The target was the head-tail adaptor protein from Martelella.

Target sequence: MQALDPGAFSVRLELLSPVSVSDGQGGAEISYSLVERLWARLEPVSIGFDEEANGSVVRVTHEIWMRARSDLAPGMRLRMGSRNFAINGWRDPDETGRYTVCRTEEVGL

Starting nanobody (VHH), numbered sequentially along the chain: QLQLQESGPGLVKPSETLSLTCTVSGGSVSSSDYAWGWIRQPPGKGLEWIGHIDDDGLTDYNPSLENRVTISVDTSKNQFSLKLSSVTAADTAVYYCARKDINTPDPESSLVRGQGTLVTVSS

The two are predicted to dock like this:
Amino acid sequence: MQALDPGAFSVRLELLSPVSVSDGQGGAEISYSLVERLWARLEPVSIGFDEEANGSVVRVTHEIWMRARSDLAPGMRLRMGSRNFAINGWRDPDETGRYTVCRTEEVGL
Amino acid sequence: QLQLQESGPGLVKPSETLSLTCTVSGGSVSSSDYAWGWIRQPPGKGLEWIGHIDDDGLTDYNPSLENRVTISVDTSKNQFSLKLSSVTAADTAVYYCARKDINTPDPESSLVRGQGTLVTVSS
């Protein structure tokens, strides 16, 4: 892993957490609440797929690089304006504890 | 029309702190659409991003410099600033202040820079 381009963290994203909201009929809908704003780099990938821990296969459209964080959880999204990215998984790309890379699928279009 | 003007000492002694201010006119440092930052070009080298700050005070810094860099905003003066501590001759460069759109994936297409100011680190 090469050192990151200093300008690559040039996009401000919103980290969103899913919240179950009652639909008034005994069920629930998922909405999203803001956790934090963060600087990131969006890196488009050629159409890719990833396997989650439960054996599922998900589409990956972007790798999104950010400073390391420990509060990521299943079901979270990243948002840039009107664009939304479902987080499929994350890793420490160089095992230094400085960065987190999220594997994401752009959704909502 | 947006204008960015760097100011500060052109000569700094080794081990001291380099301090620059960017005065913004024709725009507001409080705008939620933009980040405000610093770039430098050492003699004979390419441009190096130093860091930036948004309207909420969220900063990000070049990892190679992050232990020595502070960027801050003074909304009352419509200015933002750079402090780079413990300088050496390697910090000699032309320093540019810059504005960048925070929702554009291509950082260079939205970048507006000042004219630059040379800072020399020398005893």
């Amino acid at each position: 892993m090469q050192a990151l381009d200093p300008g690559a963290f040039s996009v401000r994203l919103e980290l969103l957490s899913p919240v179950s909201v009652s639909d008034g009929q005994g069920g629930a809908e998922i909405s999203y609440s803001l956790v934090e704003r963060l600087w990131a780099r969006l890196e488009p990938v050629s159409i890719g797929f990833d396997e989650e821990a439960n054996g599922s296969v998900v589409r990956v459209t972007h790798e999104i690089w950010m400073r390391a964080r420990s509060d990521l959880a299943p079901g979270m999204r990243l948002r840039m304006g009107s664009r939304n990215f479902a987080i499929n998984g994350w890793r420490d790309p160089d095992e230094t504890g400085r960065y987190t890379v999220c594997r994401t699928e752009e959704v909502g279009l | 029309q947006l204008q960015l003007q760097e100011s500060g000492p052109g000569l700094v002694k080794p081990s001291e702190t380099l301090s620059l201010t960017c005065t913004v006119s024709g725009g507001s440092v409080s705008s939620s659409d933009y980040a405000w930052g610093w770039i430098r070009q050492p003699p004979g080298k390419g441009l190096e991003w130093i860091g930036h700050i948004d309207d909420d005070g969220l900063t990000d810094y070049n990892p190679s410099l992050e232990n020595r860099v502070t960027i801050s905003v003074d909304t009352s003066k419509n200015q933002f600033s750079l402090k780079l501590s413990s300088v050496t001759a390697a910090d000699t460069a032309v320093y540019y202040c810059a504005r960048k759109d925070i929702n554009t994936p291509d950082p260079e297409s939205s970048l507006v820079r000042g004219q630059g100011t040379l800072v020399t680190v020398s005893s």

All structures and binding outcomes here were computed, and none was measured in an experiment.

The first variant carried Ile102Val in the binder's CDR3, and predicted affinity increased. Like isoleucine, valine made a backbone-to-backbone hydrogen bond with target Arg12 and rested against target Arg12 and Trp39. Nearby, binder Pro105 gained a backbone hydrogen bond to target Ser10 and contact with target Val11, so the shorter side chain may have let the loop settle closer. This variant became the incumbent, the design on which further changes were made.

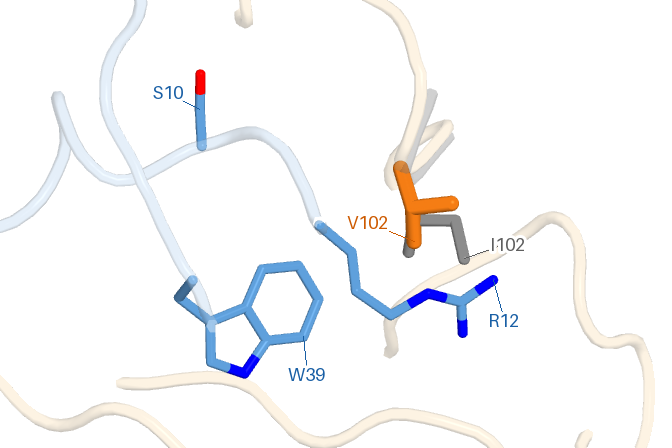
Ile102Val, with the old side chain in gray, the new one in orange, and target Ser10, Arg12 and Trp39 in blue. Throughout, dashed lines are the polar contacts of just the one model drawn; the discussion ignores those that don't recur across predictions.

Val102Tyr, Asn103Gly and Pro105Gly, all in CDR3, together came out far behind in the prediction. The binder could not be placed reliably, leaving its new contacts unknown. In the incumbent, binder Asn103 and Pro105 both lay against target Met80. Glycines could have removed that packing and loosened the loop, or tyrosine could have crowded the valine's site.

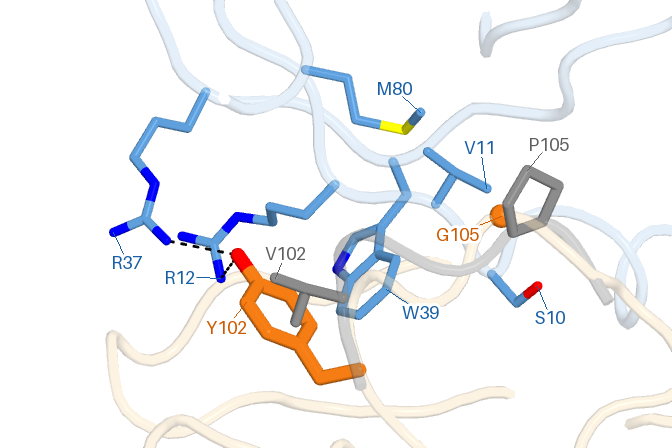
Val102Tyr and Pro105Gly among target Ser10, Val11, Arg12, Arg37, Trp39 and Met80.

With Asp55Thr in CDR2 and Val102Glu in CDR3, predicted binding was greatly reduced, and no trustworthy complex emerged. Binder Asp55 had formed salt bridges with target Arg12 and Arg37, which neutral threonine cannot do. Glutamate also put a charge where valine had met the ring of target Trp39. Either change might have been responsible.

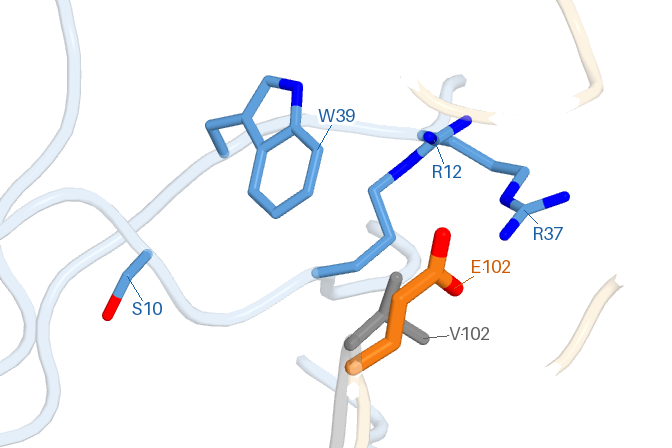
Val102Glu beside target Ser10, Arg12, Arg37 and Trp39.

Ser32Asp in CDR1 was paired with Asp54Leu in CDR2, and the modelled interface deteriorated severely, leaving the binder's position uncertain. Binder Ser32 had made a backbone hydrogen bond to target Arg12, while binder Asp54 had paired with target Arg12 and Arg37 and touched Trp39. Removing an acid beside those arginines was a plausible cause, though its effect was not isolated.

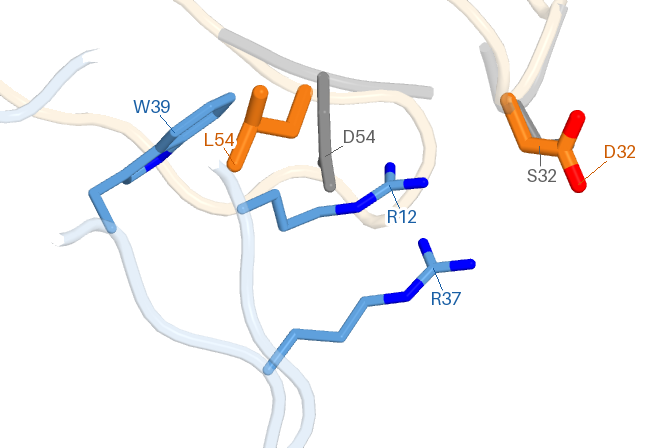
Asp54Leu and Ser32Asp laid onto the earlier design's pose, with target Arg12, Arg37 and Trp39.

On its own, Ala35Tyr in CDR1 sharply decreased predicted affinity. The alanine's methyl group had sat directly against target Trp39. There was no dependable structure of the variant to inspect, but the likely explanation was lack of room: a site filled by a methyl group may be unable to take an aromatic ring.

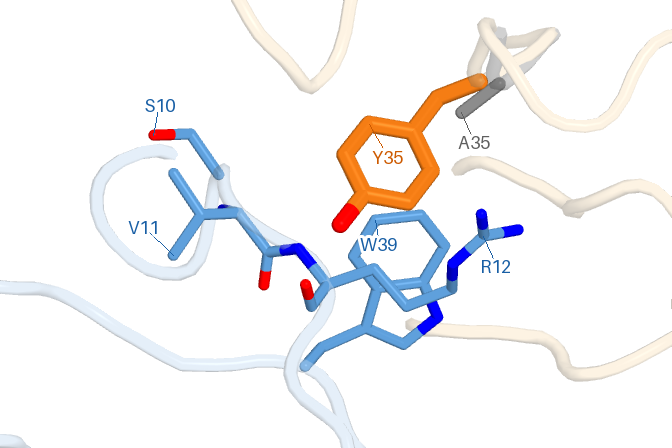
Ala35Tyr superimposed on the earlier design's pose, with target Ser10, Val11, Arg12 and Trp39.

A variant combining Asp56Glu in CDR2 with Val102Ile and Pro107Leu in CDR3 came out behind in the prediction. Binder Glu56 formed a salt bridge with target Arg37, which aspartate had only grazed, and binder Leu107 added target Leu4 to the proline's contact with Ser10. Isoleucine kept the valine's contacts, while binder Asn62 lost target Pro6. Undoing the earlier Ile102Val may have contributed, and the added contacts were evidently no guarantee of a better result.

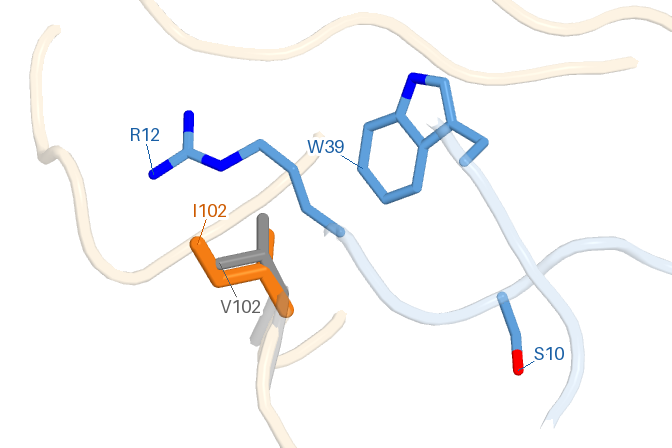
Val102Ile next to target Ser10, Arg12 and Trp39.

Asp60Tyr in CDR2, together with Val102Tyr and Asn103Tyr in CDR3, was expected to hurt badly. No convincing binding arrangement was found. Binder Asp60 had leaned on target Trp39 and formed a salt bridge with target Arg67. The missing charge or the added bulk around Trp39 could have accounted for the result, but no single tyrosine could be blamed.

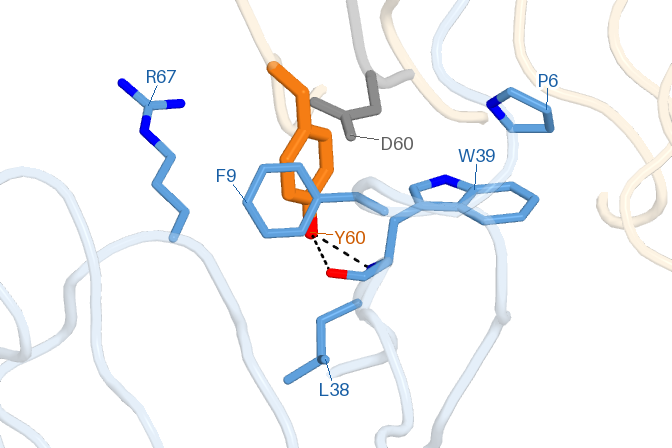
Asp60Tyr with target Pro6, Phe9, Leu38, Trp39 and Arg67.

When Ala35Trp in CDR1 was combined with His52Val in CDR2, predicted affinity decreased steeply and the model gave no reliable placement. Both original residues had touched target Trp39. The result agreed with the idea that binder position 35 had little spare room, although losing the histidine ring may also have mattered.

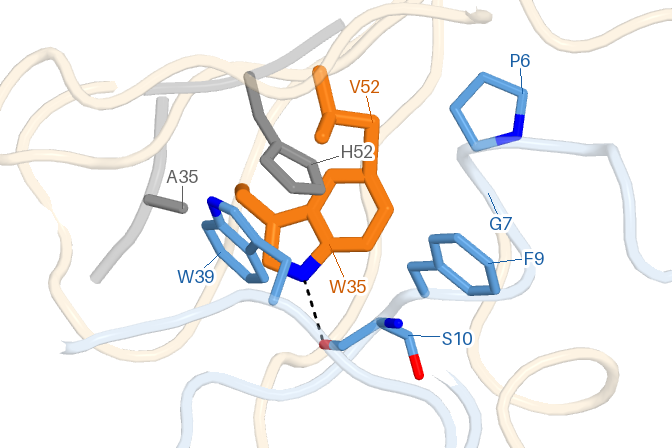
Ala35Trp and His52Val near target Pro6, Gly7, Phe9, Ser10 and Trp39.

Asp56Glu in CDR2 and Asn103Tyr in CDR3 were then tried together, and the modelled interface improved. Glutamate, longer than aspartate by a methylene group, again reached target Arg37 to pack against it and form a salt bridge. Tyrosine kept the asparagine's contact with target Met80 and extended to Gly81 in the same loop. In the binder's framework, Trp49 gained target Ala8 while Asn62 and Pro63 left target Pro6, and binder Pro105 parted from target Met80. Longer reach may have helped at either changed position. Both changes were carried forward in the new incumbent.

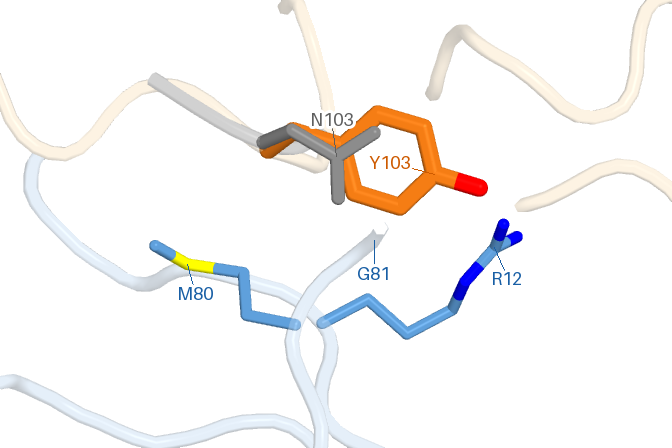
Asn103Tyr alongside target Arg12, Met80 and Gly81.

His52Phe in CDR2 reduced predicted binding. Histidine had rested on target Trp39, whereas phenylalanine found no lasting partner on the target, and binder Lys100 came into contact with the tryptophan instead. An aromatic ring was apparently not enough here, and the histidine's smaller size or polar nitrogens may have mattered.

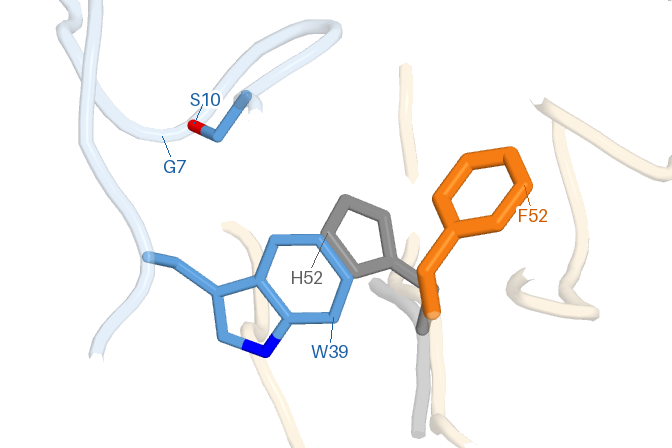
His52Phe with target Gly7, Ser10 and Trp39.

Glu56Asp in CDR2 and Val102Gln in CDR3 put the next variant far behind in the prediction, with no credible bound structure. Shortening binder residue 56 probably weakened its pairing with target Arg37, but earlier designs had docked with aspartate there. Suspicion therefore fell more on glutamine, a longer, polar replacement for the valine beside target Arg12 and Trp39.

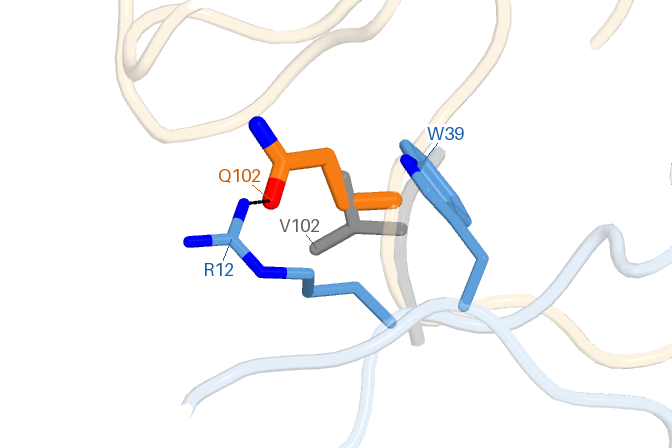
Val102Gln beside target Arg12 and Trp39.

After Thr59Ala in CDR2 and Lys100Glu in CDR3, predicted binding was essentially unchanged. Binder residue 59 only brushed target Trp39 in either form. Glutamate lost the lysine's hydrogen bond to the backbone of target Ser10 and made no steady contact of its own, while binder Pro107 gained packing against that serine. Tolerance of a charge reversal suggested that the lysine contributed little. The incumbent stayed.

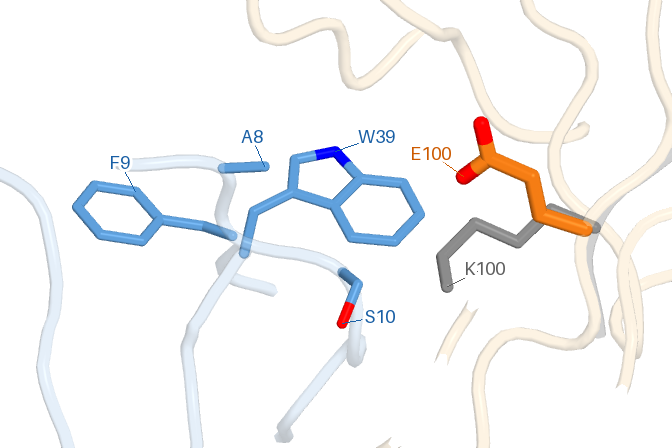
Lys100Glu near target Ala8, Phe9, Ser10 and Trp39.

Ala35Phe, Asp55Tyr and Val102Trp placed an aromatic residue in each CDR, and the modelled interface deteriorated drastically. The new contacts could not be established. Binder Ala35 and Val102 had both fitted against target Trp39, and binder Asp55 had paired with target Arg12 and Arg37, so crowding and lost charge pairing may have acted together.

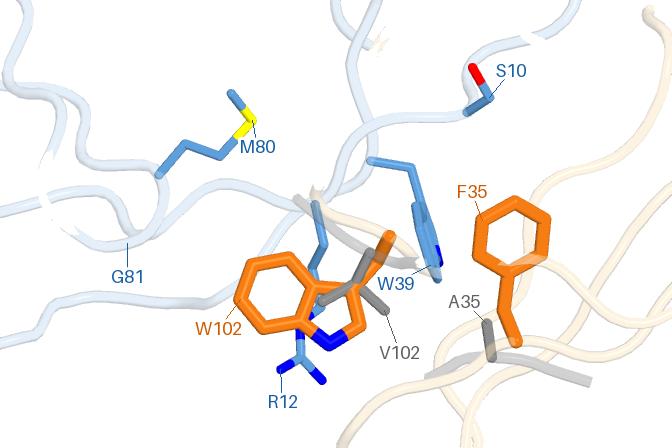
Val102Trp and Ala35Phe among target Ser10, Arg12, Trp39, Met80 and Gly81.

Val102Tyr was next made alone in CDR3, and predicted affinity decreased greatly, again without a dependable complex. Previously mixed with other changes, this one was now shown to be sufficient for a large loss. The ring probably could not fit against target Arg12 and Trp39 while preserving the valine's backbone hydrogen bond to that arginine.

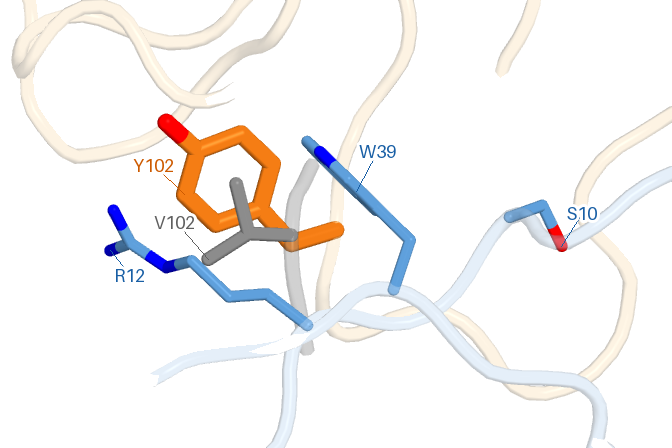
Val102Tyr next to target Ser10, Arg12 and Trp39.

Lys100Ile in CDR3 left the prediction about level. Isoleucine only skimmed target Ser10, giving up the lysine's hydrogen bond. Binder His52 gained contact with that serine, and binder Tyr103 gained a hydrogen bond to target Arg12. Meanwhile, binder Glu66 lost a salt bridge to target Arg67, and binder Pro105 left target Val11. These shifts may have cancelled out, and the incumbent was retained.

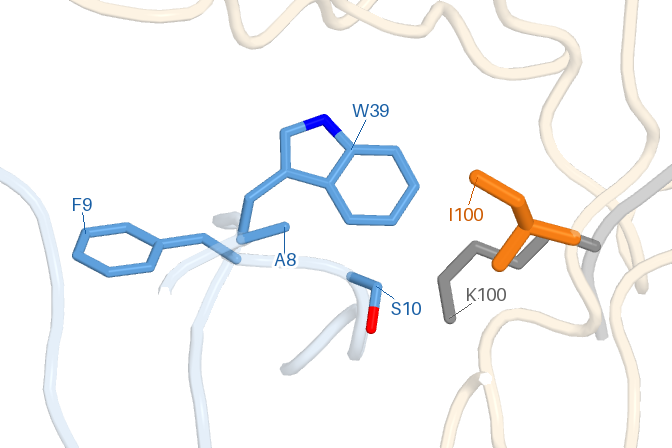
Lys100Ile with target Ala8, Phe9, Ser10 and Trp39.

Lys100Ile, now joined by Asp101Asn and Thr104Asp in the same loop, came out ahead in the prediction. All three new residues made only glancing contact with target Ser10, and binder Asp104 also brushed target Val11, as threonine had. Binder Pro63 gained packing on target Arg67, while binder Glu66 and Pro105 lost the same contacts as in the previous variant. The contacts did not explain the gain. Since Lys100Ile alone had been neutral, one or both of its companions seemed necessary. All three entered the new incumbent.

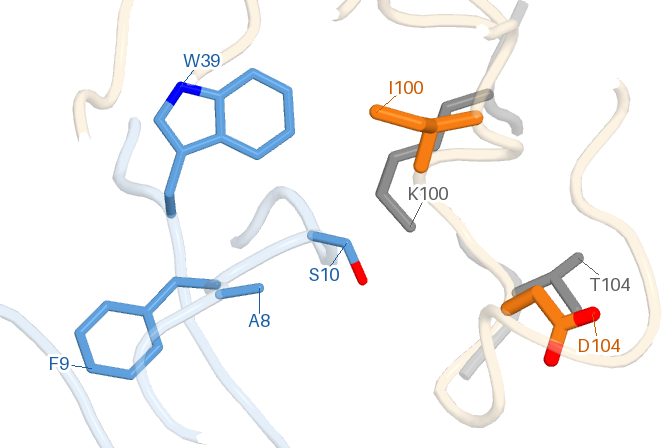
Lys100Ile and Thr104Asp near target Ala8, Phe9, Ser10 and Trp39.

The pairing of Leu58Gly in CDR2 with Glu108Arg in CDR3 was expected to hurt severely. Binder Leu58 had lain across target Arg12, Arg37, Leu38 and Trp39, with a backbone hydrogen bond to the tryptophan. Glycine scarcely reached Arg12 and Trp39, and binder Ser32 and Asp55 also lost their bonds to target Arg12. Binder residue 108 went from faint contact with the target's N-terminus to no stable contact. Losing the leucine was the likelier cause, though it was not tested alone.

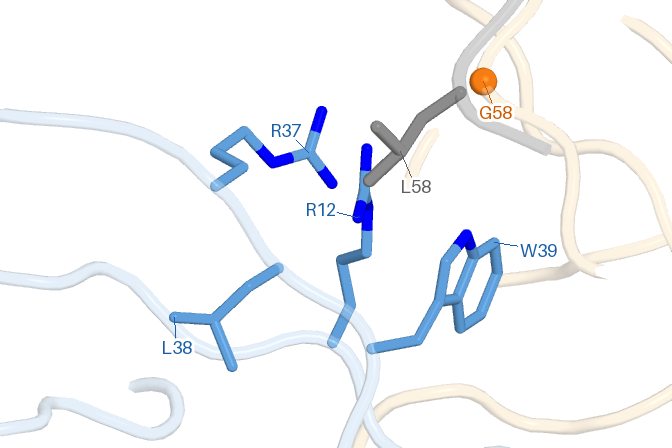
Leu58Gly facing target Arg12, Arg37, Leu38 and Trp39.

With Asp60Ser in CDR2 and Asn101Leu and Asp104Tyr in CDR3, predicted binding was sharply reduced. Serine still touched target Trp39 and gained a hydrogen bond to the backbone of target Phe9, but the salt bridge to target Arg67 disappeared. Binder Tyr61 and Pro63 also lost that arginine, although binder Glu66 picked it up, and binder Leu58 lost target Arg12. Both CDR3 positions remained marginal contacts, which pointed to Asp60Ser without proving it responsible.

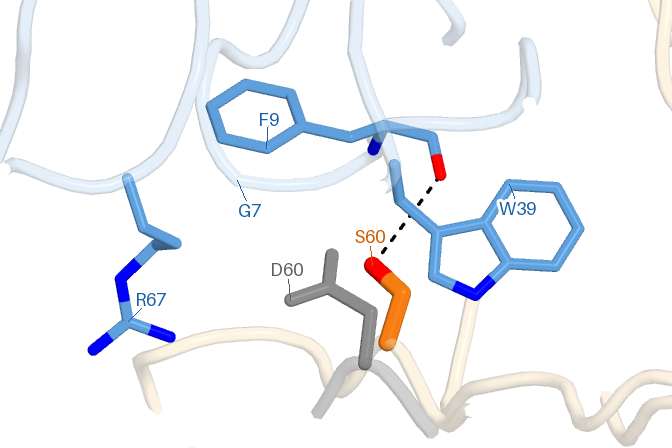
Asp60Ser with target Gly7, Phe9, Trp39 and Arg67.

The best design overall carried Asp56Glu, Lys100Ile, Asp101Asn, Ile102Val, Asn103Tyr and Thr104Asp. It came out far ahead of the starting nanobody in the prediction, and its interface was modelled with confidence.

Final sequence: QLQLQESGPGLVKPSETLSLTCTVSGGSVSSSDYAWGWIRQPPGKGLEWIGHIDDEGLTDYNPSLENRVTISVDTSKNQFSLKLSSVTAADTAVYYCARINVYDPDPESSLVRGQGTLVTVSS

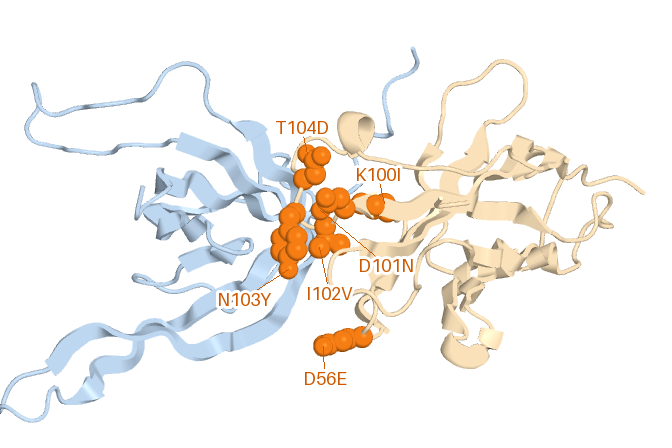
The whole final complex, with the target in pale blue, the binder in pale orange and the side chains that differ from the start as orange spheres.

The predictions favored a binder built around the target's strand residues Trp39, Arg12, Arg37 and Arg67. Against the tryptophan, they preferred a small alanine at binder position 35, histidine at 52, leucine at 58 and a compact, branched hydrophobic residue at 102, where valine surpassed isoleucine and kept the backbone hydrogen bond to target Arg12. Facing the arginines, they favored an acidic CDR2: binder Asp54, Asp55 and Glu56 toward target Arg12 and Arg37, and binder Asp60 toward target Arg67. Backbone hydrogen bonds from binder Ser32 and Tyr61 supported this arrangement. The evidence for the leucine and the individual acids came from combined changes and was therefore less certain.

There was more freedom around this core. Binder Tyr103, lying over target Met80 and Gly81, was favored together with Glu56, and binder Ile100, Asn101 and Asp104 were favored as a set. The predictions argued against large rings at binder positions 35 and 102 and phenylalanine at 52 and, more tentatively, against polar side chains at 102, removing the leucine side chain at 58, or neutralizing the acids that faced the target's arginines.